The binder, an antibody Fv, covers a mostly helical surface of the bacterial flagellar motor switch protein FliG, where basic and acidic side chains flank exposed leucines and a short loop. All structures and binding changes here are computed predictions, with no measurement to confirm them.

Target sequence: MFEDIVKLSNIALQRTLKEVDNDVLTMALKGTNEEISNKINANISKRLQELIKENMEYMGPVRVRDVEQAQQKIVNVIRKLEDEGEIEISRGGTDEEFVV

Starting design: VH: QVQLVESGPGLVQPSQSLSITCTVSGFSLTSAWVHWVRQSPGKGLEWLGVILRGGSTSYNAAFISRLSITKDNSKSQVFFKMNSLQPNDTAVYYCDRSLIEIGALDYWGQGTLVTVSA VL: DVLMTQSPLSLPVSLGDQASISCRSSQTIVESNGTYYLEWYLQKPGQSPKLLIYKSSNRAYGVPDRFSGSGSGTDFTLKISRVEAEDLGVYYCFQSLELEATFGGGTKLEIK

Backbone model:
Amino acid sequence: MFEDIVKLSNIALQRTLKEVDNDVLTMALKGTNEEISNKINANISKRLQELIKENMEYMGPVRVRDVEQAQQKIVNVIRKLEDEGEIEISRGGTDEEFVV
Amino acid sequence: QVQLVESGPGLVQPSQSLSITCTVSGFSLTSAWVHWVRQSPGKGLEWLGVILRGGSTSYNAAFISRLSITKDNSKSQVFFKMNSLQPNDTAVYYCDRSLIEIGALDYWGQGTLVTVSA
Amino acid sequence: DVLMTQSPLSLPVSLGDQASISCRSSQTIVESNGTYYLEWYLQKPGQSPKLLIYKSSNRAYGVPDRFSGSGSGTDFTLKISRVEAEDLGVYYCFQSLELEATFGGGTKLEIK
């Protein structure tokens, strides 16, 4: 579910990130793969990129549960914004299996 | 009291290296970013670079080939080194604090004048 | 590289006047969370610059309320409601959203 964030348009992701605190974003990205990190970094400033990197280093080891909770907060923002018509999620051309 | 004090050589010969030490007090280098800014005589401010809490750096692209910023957290010192100085590098050099919450350069040193001989 | 353009370069005023200084960026300087990393600094003659405004509109500690910052997107303004003699000097805008940060060219506030 959170891994599908790479499939959002840049506009939809930027709108989503407006609703996401930096500390939630930092926790959600802890231990993620390069594809997810690249997608996020393409939609935030270099200032925020460095801040996230620095804060991740200072966190040290974290519980997988805390990472998953932060990721779920972001997923909930995406769903809320789609339900409100603030973003559109393209499901037709990507051919990933969206589980409803 | 938060304070930053630059200490530099005053006069530098062309093609030589510049070393400036910024000594900080009233805060920890593990809690703030430190920026470097210069001002040529009668000119505006020019951002040079930043060193982050963990020691990572970012530089003005025009200076990246000859600029190095390092620090020693235990001595509360930030070190600025710039190679291959020329007369147009004559300026007042500042070190500046930035806190994460503010994001701005909220405390400035008094600056140190560096003159590169013509 | 984000270019910061200030206008006017020189702003002559009488004491008590309202003053307005413009800063325009070559690209949007808003963070993903809606924060503008745009600052204003005042450099009085013979002094180091001092922070006036951070994040576009927040006054730094000890800055009088006659100073106000505003703007969005690429266009930002510093206003001084009643200029006092201590306000004279050179004003700089500054962006630090991208770490290569940049200053504007400066606006000199001076007595006409």

HC and LC mark the binder's heavy and light chains, each numbered sequentially. The parent sequence is the best design so far.

## Trial 1

HC G54 makes a backbone hydrogen bond to target E54, while LC S32 touches target L17 and bonds backbone to backbone with K18. What would you expect HC G54H with LC S32I to do to binding?

Result: Probably strengthen it, so both changes enter the parent sequence. The histidine keeps the backbone bond, hydrogen-bonds to target E50 and rests against E54 and E57. The isoleucine gives up K18 but nestles among target Q14, L17 and I44, a largely nonpolar patch. Either change could supply the gain.

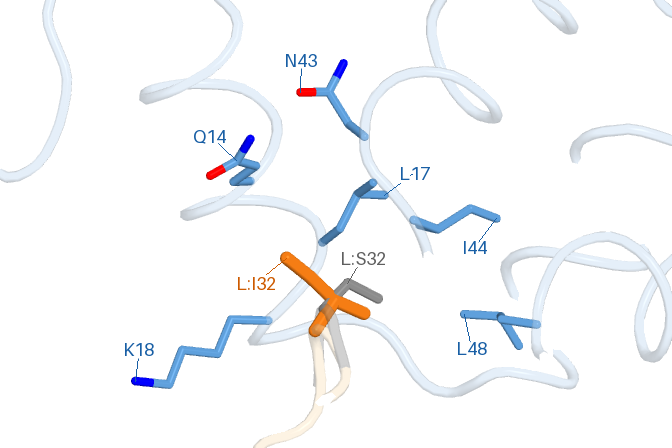
LC S32I near target Q14, L17, K18 and I44, with the old side chain gray, the new one orange and target residues blue. The close-ups each come from a single predicted structure, whose polar contacts are dashed; a bond that most other predictions lack is treated as absent in the text.

## Trial 2

LC E98 lies against target S45 and hydrogen-bonds to the K46 backbone. Briefly: LC E98Q and binding?

Result: No appreciable predicted effect, and the parent sequence stays. Glutamine makes the same contacts, suggesting that they need no charge.

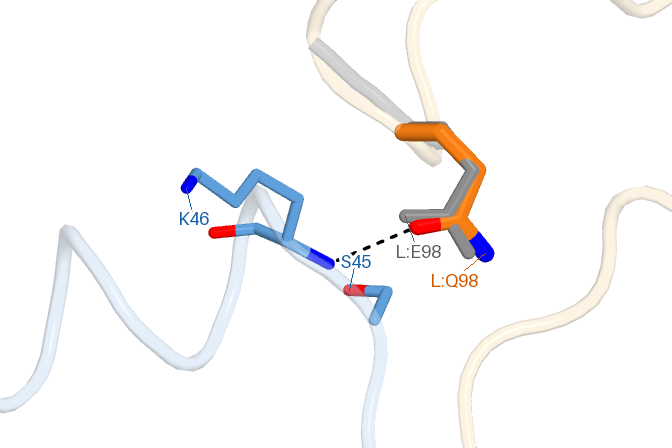
LC E98Q beside target S45 and K46.

## Trial 3

HC W33 leans on target R47 and E54, hydrogen-bonding to the latter. HC H54 contacts target E50, E54 and E57, and LC I32 sits by target Q14, L17 and I44. Does HC W33L/H54S with LC I32S at least match the parent sequence?

Result: No, it is predicted to fall far short, with no reliable placement on the target. Shrinking three side chains plausibly removes too much contact surface.

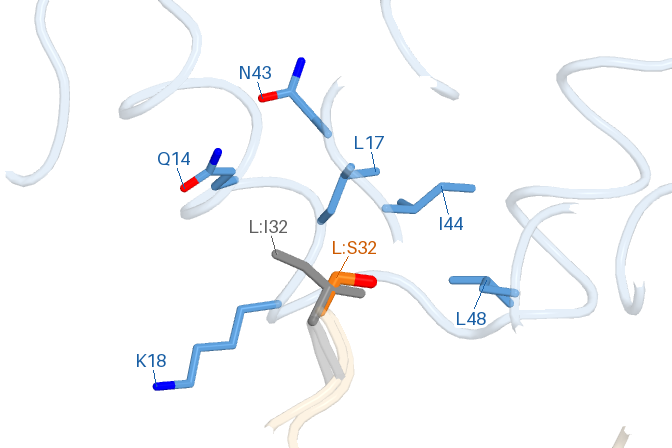
LC I32S near target Q14, L17 and I44.

## Trial 4

HC I100 touches target L51. LC E31 hydrogen-bonds to the side chain and backbone of target S45 and touches L48, while LC S96 hydrogen-bonds to target R47. How might HC I100T with LC E31D/S96N affect binding?

Result: Probably very little, and none is kept. Threonine still touches L51, and asparagine retains the R47 bonds. The shorter aspartate holds only the S45 side chain, and LC I32 loses target L17. These similar replacements seem tolerable together, though gains and losses could cancel.

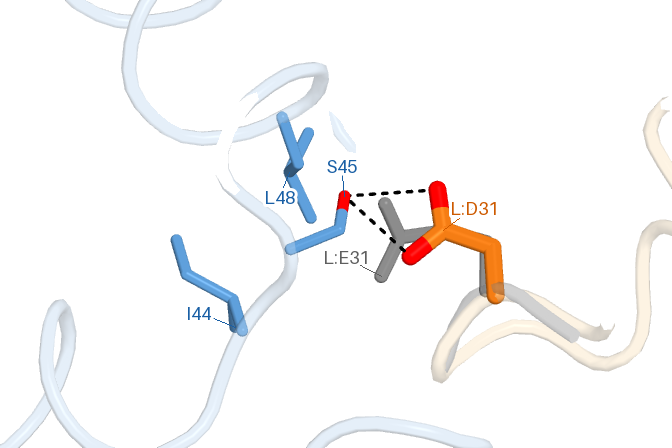
LC E31D near target I44, S45 and L48.

## Trial 5

LC E31, I32 and E98 line the target loop at I44 and S45 and its surroundings. What happens to binding with LC E31K/I32S/E98Q?

Result: The prediction is far poorer, without a dependable binding position. LC E98Q alone is neutral, so suspicion falls on the other two: lysine cannot accept hydrogen bonds from target S45, and serine offers little nonpolar surface.

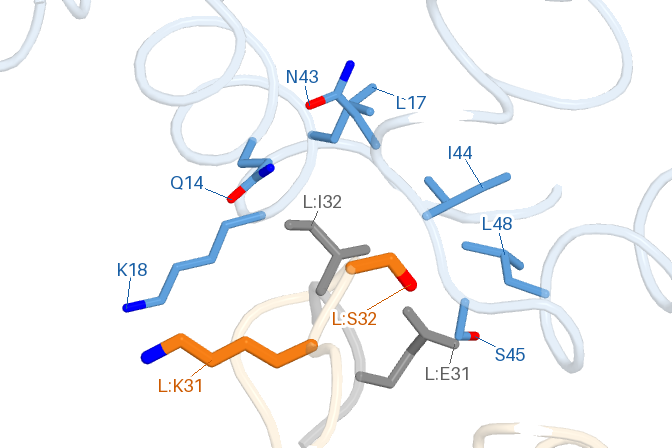
LC E31K/I32S near target L17, I44, S45 and L48.

## Trial 6

HC S58 has no lasting contact with the target. Is HC S58E at least as good as the parent sequence?

Result: Yes, it is predicted to surpass it, and the change is kept. The longer, negatively charged glutamate forms a salt bridge with target K46, the likely source of the gain.

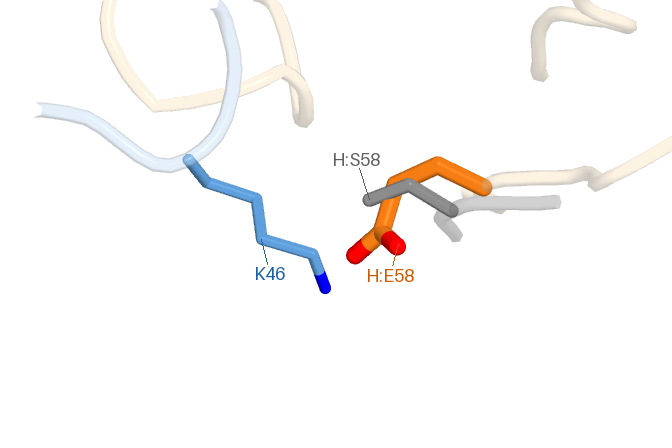
HC S58E beside target K46.

## Trial 7

LC E31 hydrogen-bonds to target S45 and lies against L48. What would you expect from LC E31M?

Result: Probably much weaker binding, so it is dropped. Methionine touches target R47 and L48 but makes no bonds to S45, and LC I32 loses target I44. Nonpolar contact apparently cannot replace the carboxylate's hold on this loop.

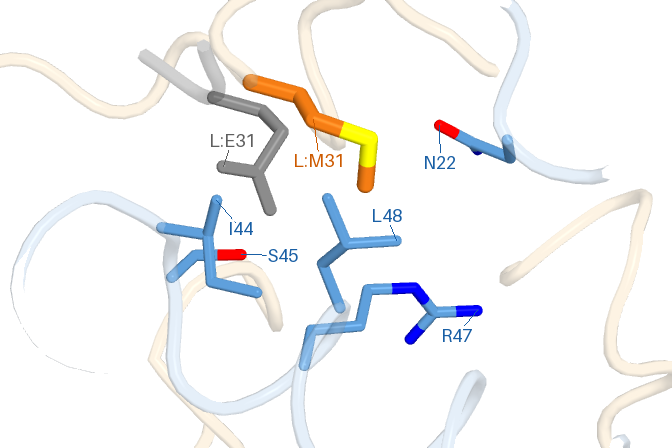
LC E31M near target I44, S45, R47 and L48.

## Trial 8

HC R53 forms a salt bridge with target E54, hydrogen-bonds to N55 and lies along Y58. LC S96 hydrogen-bonds to target R47. Briefly: HC R53W with LC S96Y, and binding?

Result: Severely impaired in the prediction, with no trustworthy pose. Tryptophan cannot form the salt bridge, and tyrosine may crowd R47. Either could be responsible.

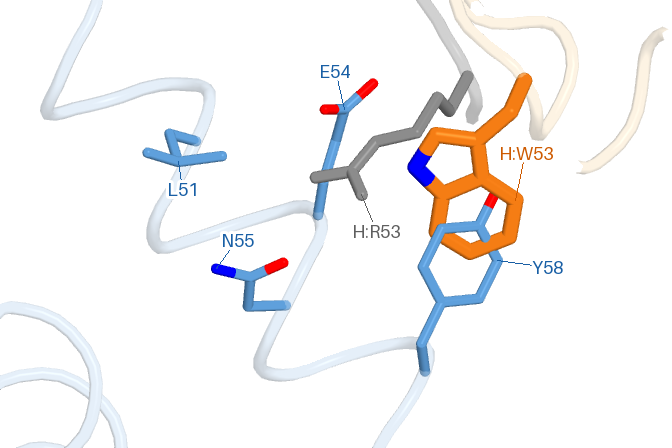
HC R53W, laid onto the earlier design's pose, near target E54, N55 and Y58.

## Trial 9

HC W33 contacts target R47 and E54, HC L52 contacts target E50 and E54, and LC E31 bonds to target S45. Does HC W33R/L52K with LC E31V hold its own against the parent sequence?

Result: No, it is predicted to be far worse, and its placement is uncertain. Positive charges might suit the target glutamates, but arginine could repel R47, and valine's side chain cannot hydrogen-bond to S45.

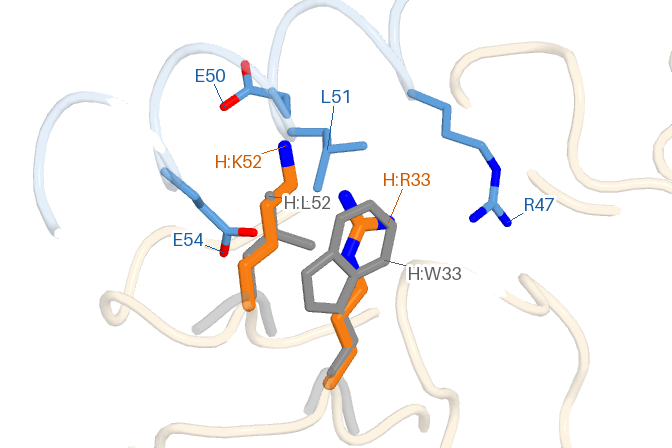
HC W33R/L52K, laid onto the earlier design's pose, near target R47, E50 and E54.

## Trial 10

HC R53 engages target E54, N55 and Y58, while LC L99 rests on target K46 and E50. What should HC R53A with LC L99F do to binding?

Result: Probably weaken it greatly. Alanine retains only a backbone bond to E54. Phenylalanine adds contact with target R47, but HC W33 loses that residue and LC E31 and I32 loosen from the target loop. Both the missing arginine and the added bulk may matter.

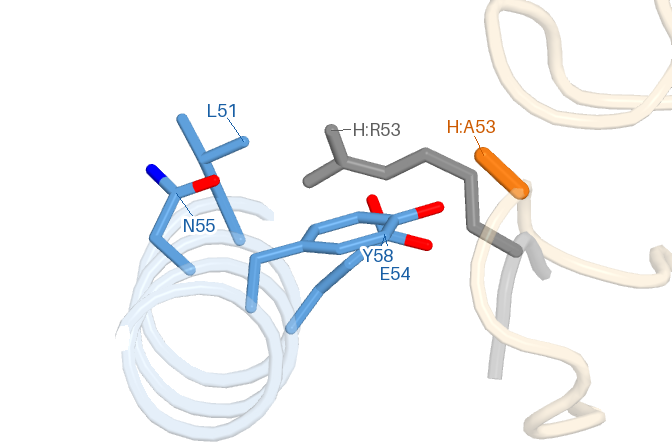
HC R53A near target E54, N55 and Y58.

## Trial 11

HC T30 grazes target Y58, HC L52 lies against target E50 and E54, and LC Y37 rests on target R47. How does binding fare with HC T30V/L52Q and LC Y37S?

Result: Much worse, by prediction, despite new hydrogen bonds from the valine backbone to Y58, glutamine to E50 and serine to R47. Close packing at HC 52 and LC 37 disappears, LC S96 loses a bond to R47, and LC E98 disengages. The new bonds seem a poor exchange.

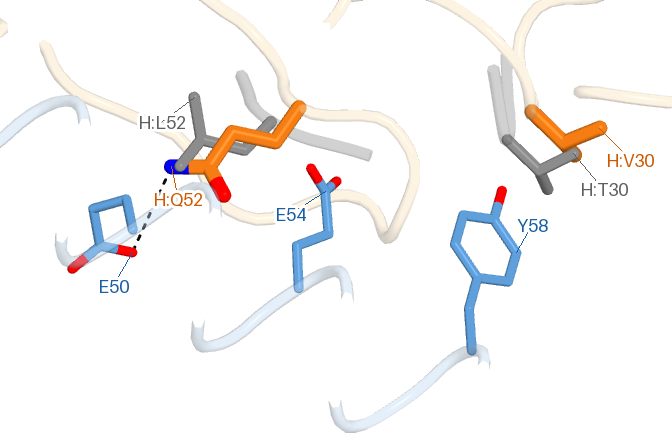
HC T30V/L52Q near target E50, E54 and Y58.

## Trial 12

HC R53 pairs with target E54, and LC I32 sits among target Q14, L17 and I44. Does HC R53S with LC I32D equal or beat the parent sequence?

Result: No, predicted binding is far weaker, and no convincing pose emerges. Serine forfeits the salt bridge while aspartate brings charge to a largely nonpolar patch, and both are plausibly costly.

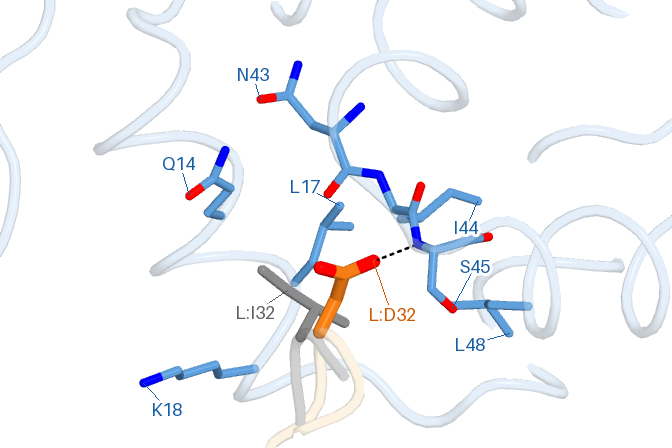
LC I32D near target Q14, L17 and I44.

## Trial 13

In the current parent sequence, HC H54 contacts target E54, LC S96 bonds to target R47, and LC E98 meets target S45 and K46. What would you expect from HC H54N with LC S96N/E98Q?

Result: Probably stronger binding, and all three are carried forward. HC N54 keeps the E54 contacts and also touches and hydrogen-bonds to target E57. The LC replacements preserve their contacts, and LC E31 now rests against S45. The E57 bond is a plausible contributor, but HC H54N is never tested alone.

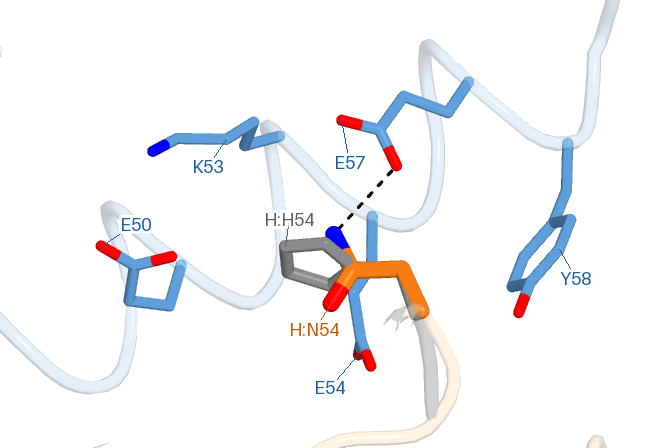
HC H54N near target E54 and E57.

## Trial 14

LC E31 holds target S45 and L48, and LC I32 contacts target Q14, L17 and I44. Briefly: LC E31D/I32W and binding?

Result: A large predicted loss. Aspartate keeps just its bond to the S45 side chain. Tryptophan leaves L17, touching Q14, N43 and I44 and bonding to the N43 backbone. Since LC E31D is tolerated in trial 4, albeit in different company, an oversized tryptophan is the likelier cause.

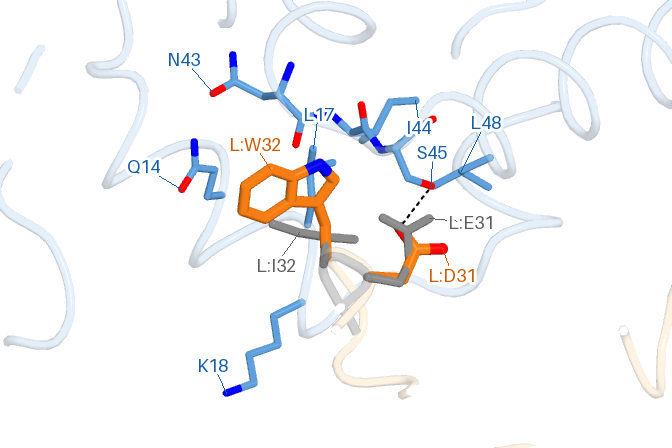
LC E31D/I32W near target Q14, L17, N43, I44 and S45.

## Trial 15

HC E58 pairs with target K46, while LC L97 touches target S45 and bonds to it through the backbone. Does HC E58F with LC L97E at least match the parent sequence?

Result: No, it is predicted to fall short. Phenylalanine trades the salt bridge for packing on target K46 and E50. The new glutamate bonds to S45 and the R47 backbone, but LC E31 loses its S45 bonds and HC G103 its R47 bond. The lost charge pair and competition for S45 may both contribute.

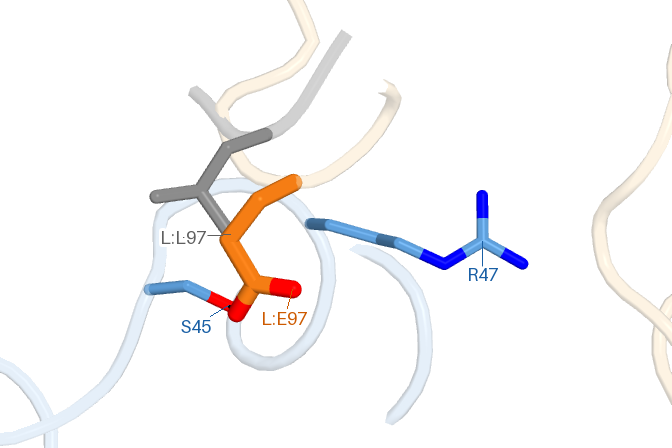
LC L97E beside target S45 and R47.

## Trial 16

LC Y37 rests against target R47, and LC N96 hydrogen-bonds to it. What would LC Y37E/N96Y do to binding?

Result: Probably weaken it sharply. Glutamate gains a salt bridge with R47 and the new tyrosine touches it, but the hydrogen bonds from LC 96 and HC G103 vanish. HC E58 also approaches the like-charged target E50. The salt bridge apparently cannot offset the disrupted fit.

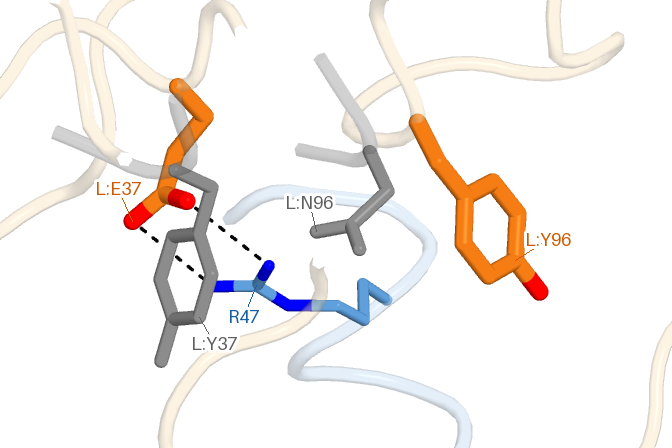
LC Y37E/N96Y around target R47.

## Trial 17

HC L52 lies against target E50 and E54, and the HC G103 backbone bonds to target R47. How about HC L52N/G103L and binding?

Result: Heavily impaired in the prediction, so the parent sequence stands. Both new residues only brush their partners, and HC W33 and LC Y37 lose R47. Leucine may intrude where glycine leaves room, while asparagine may cover the glutamates poorly.

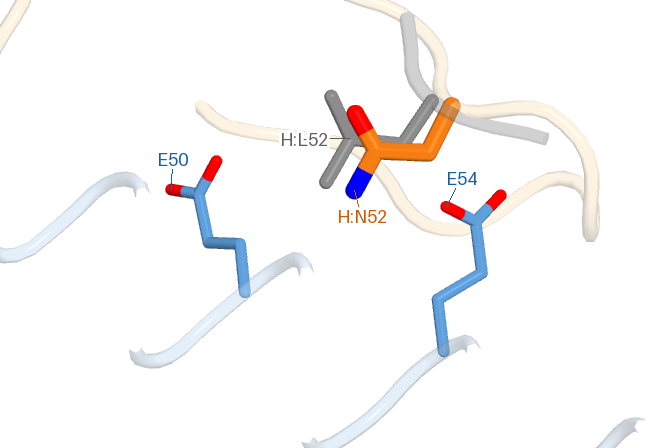
HC L52N near target E50 and E54.

## What the target favors

The best design, from trial 13, carries HC G54N/S58E and LC S32I/S96N/E98Q and is predicted to bind far better than the start.

Final design: VH: QVQLVESGPGLVQPSQSLSITCTVSGFSLTSAWVHWVRQSPGKGLEWLGVILRNGSTEYNAAFISRLSITKDNSKSQVFFKMNSLQPNDTAVYYCDRSLIEIGALDYWGQGTLVTVSA VL: DVLMTQSPLSLPVSLGDQASISCRSSQTIVEINGTYYLEWYLQKPGQSPKLLIYKSSNRAYGVPDRFSGSGSGTDFTLKISRVEAEDLGVYYCFQNLQLEATFGGGTKLEIK

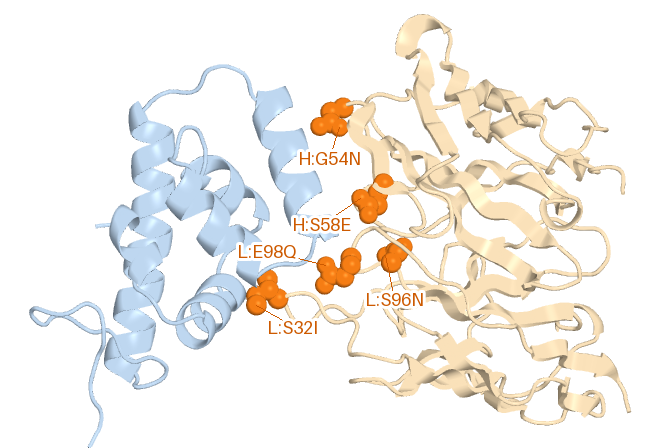
The final complex, with the target pale blue, the binder pale orange and side chains that differ from the start as orange spheres.

The predictions favor enclosing target R47 with aromatics at HC 33 and LC 37, a small polar residue at LC 96 and glycine at HC 103. Along the acidic stretch of the target helix, they favor arginine at HC 53 for E54, leucine at HC 52 against E50 and E54, and asparagine at HC 54 for E57. Most of these preferences are inferred from combined changes.

Single changes give firmer support for glutamate at HC 58, facing target K46, and at LC 31, accepting hydrogen bonds from target S45. The patch around target L17 and I44 appears to prefer a medium-sized nonpolar residue at LC 32, while LC 98 takes glutamate or glutamine.

The predictions argue against removing the charge pairs at HC 53 and 58, losing the LC 31 carboxylate, crowding target R47, or giving up close packing for an extra polar contact.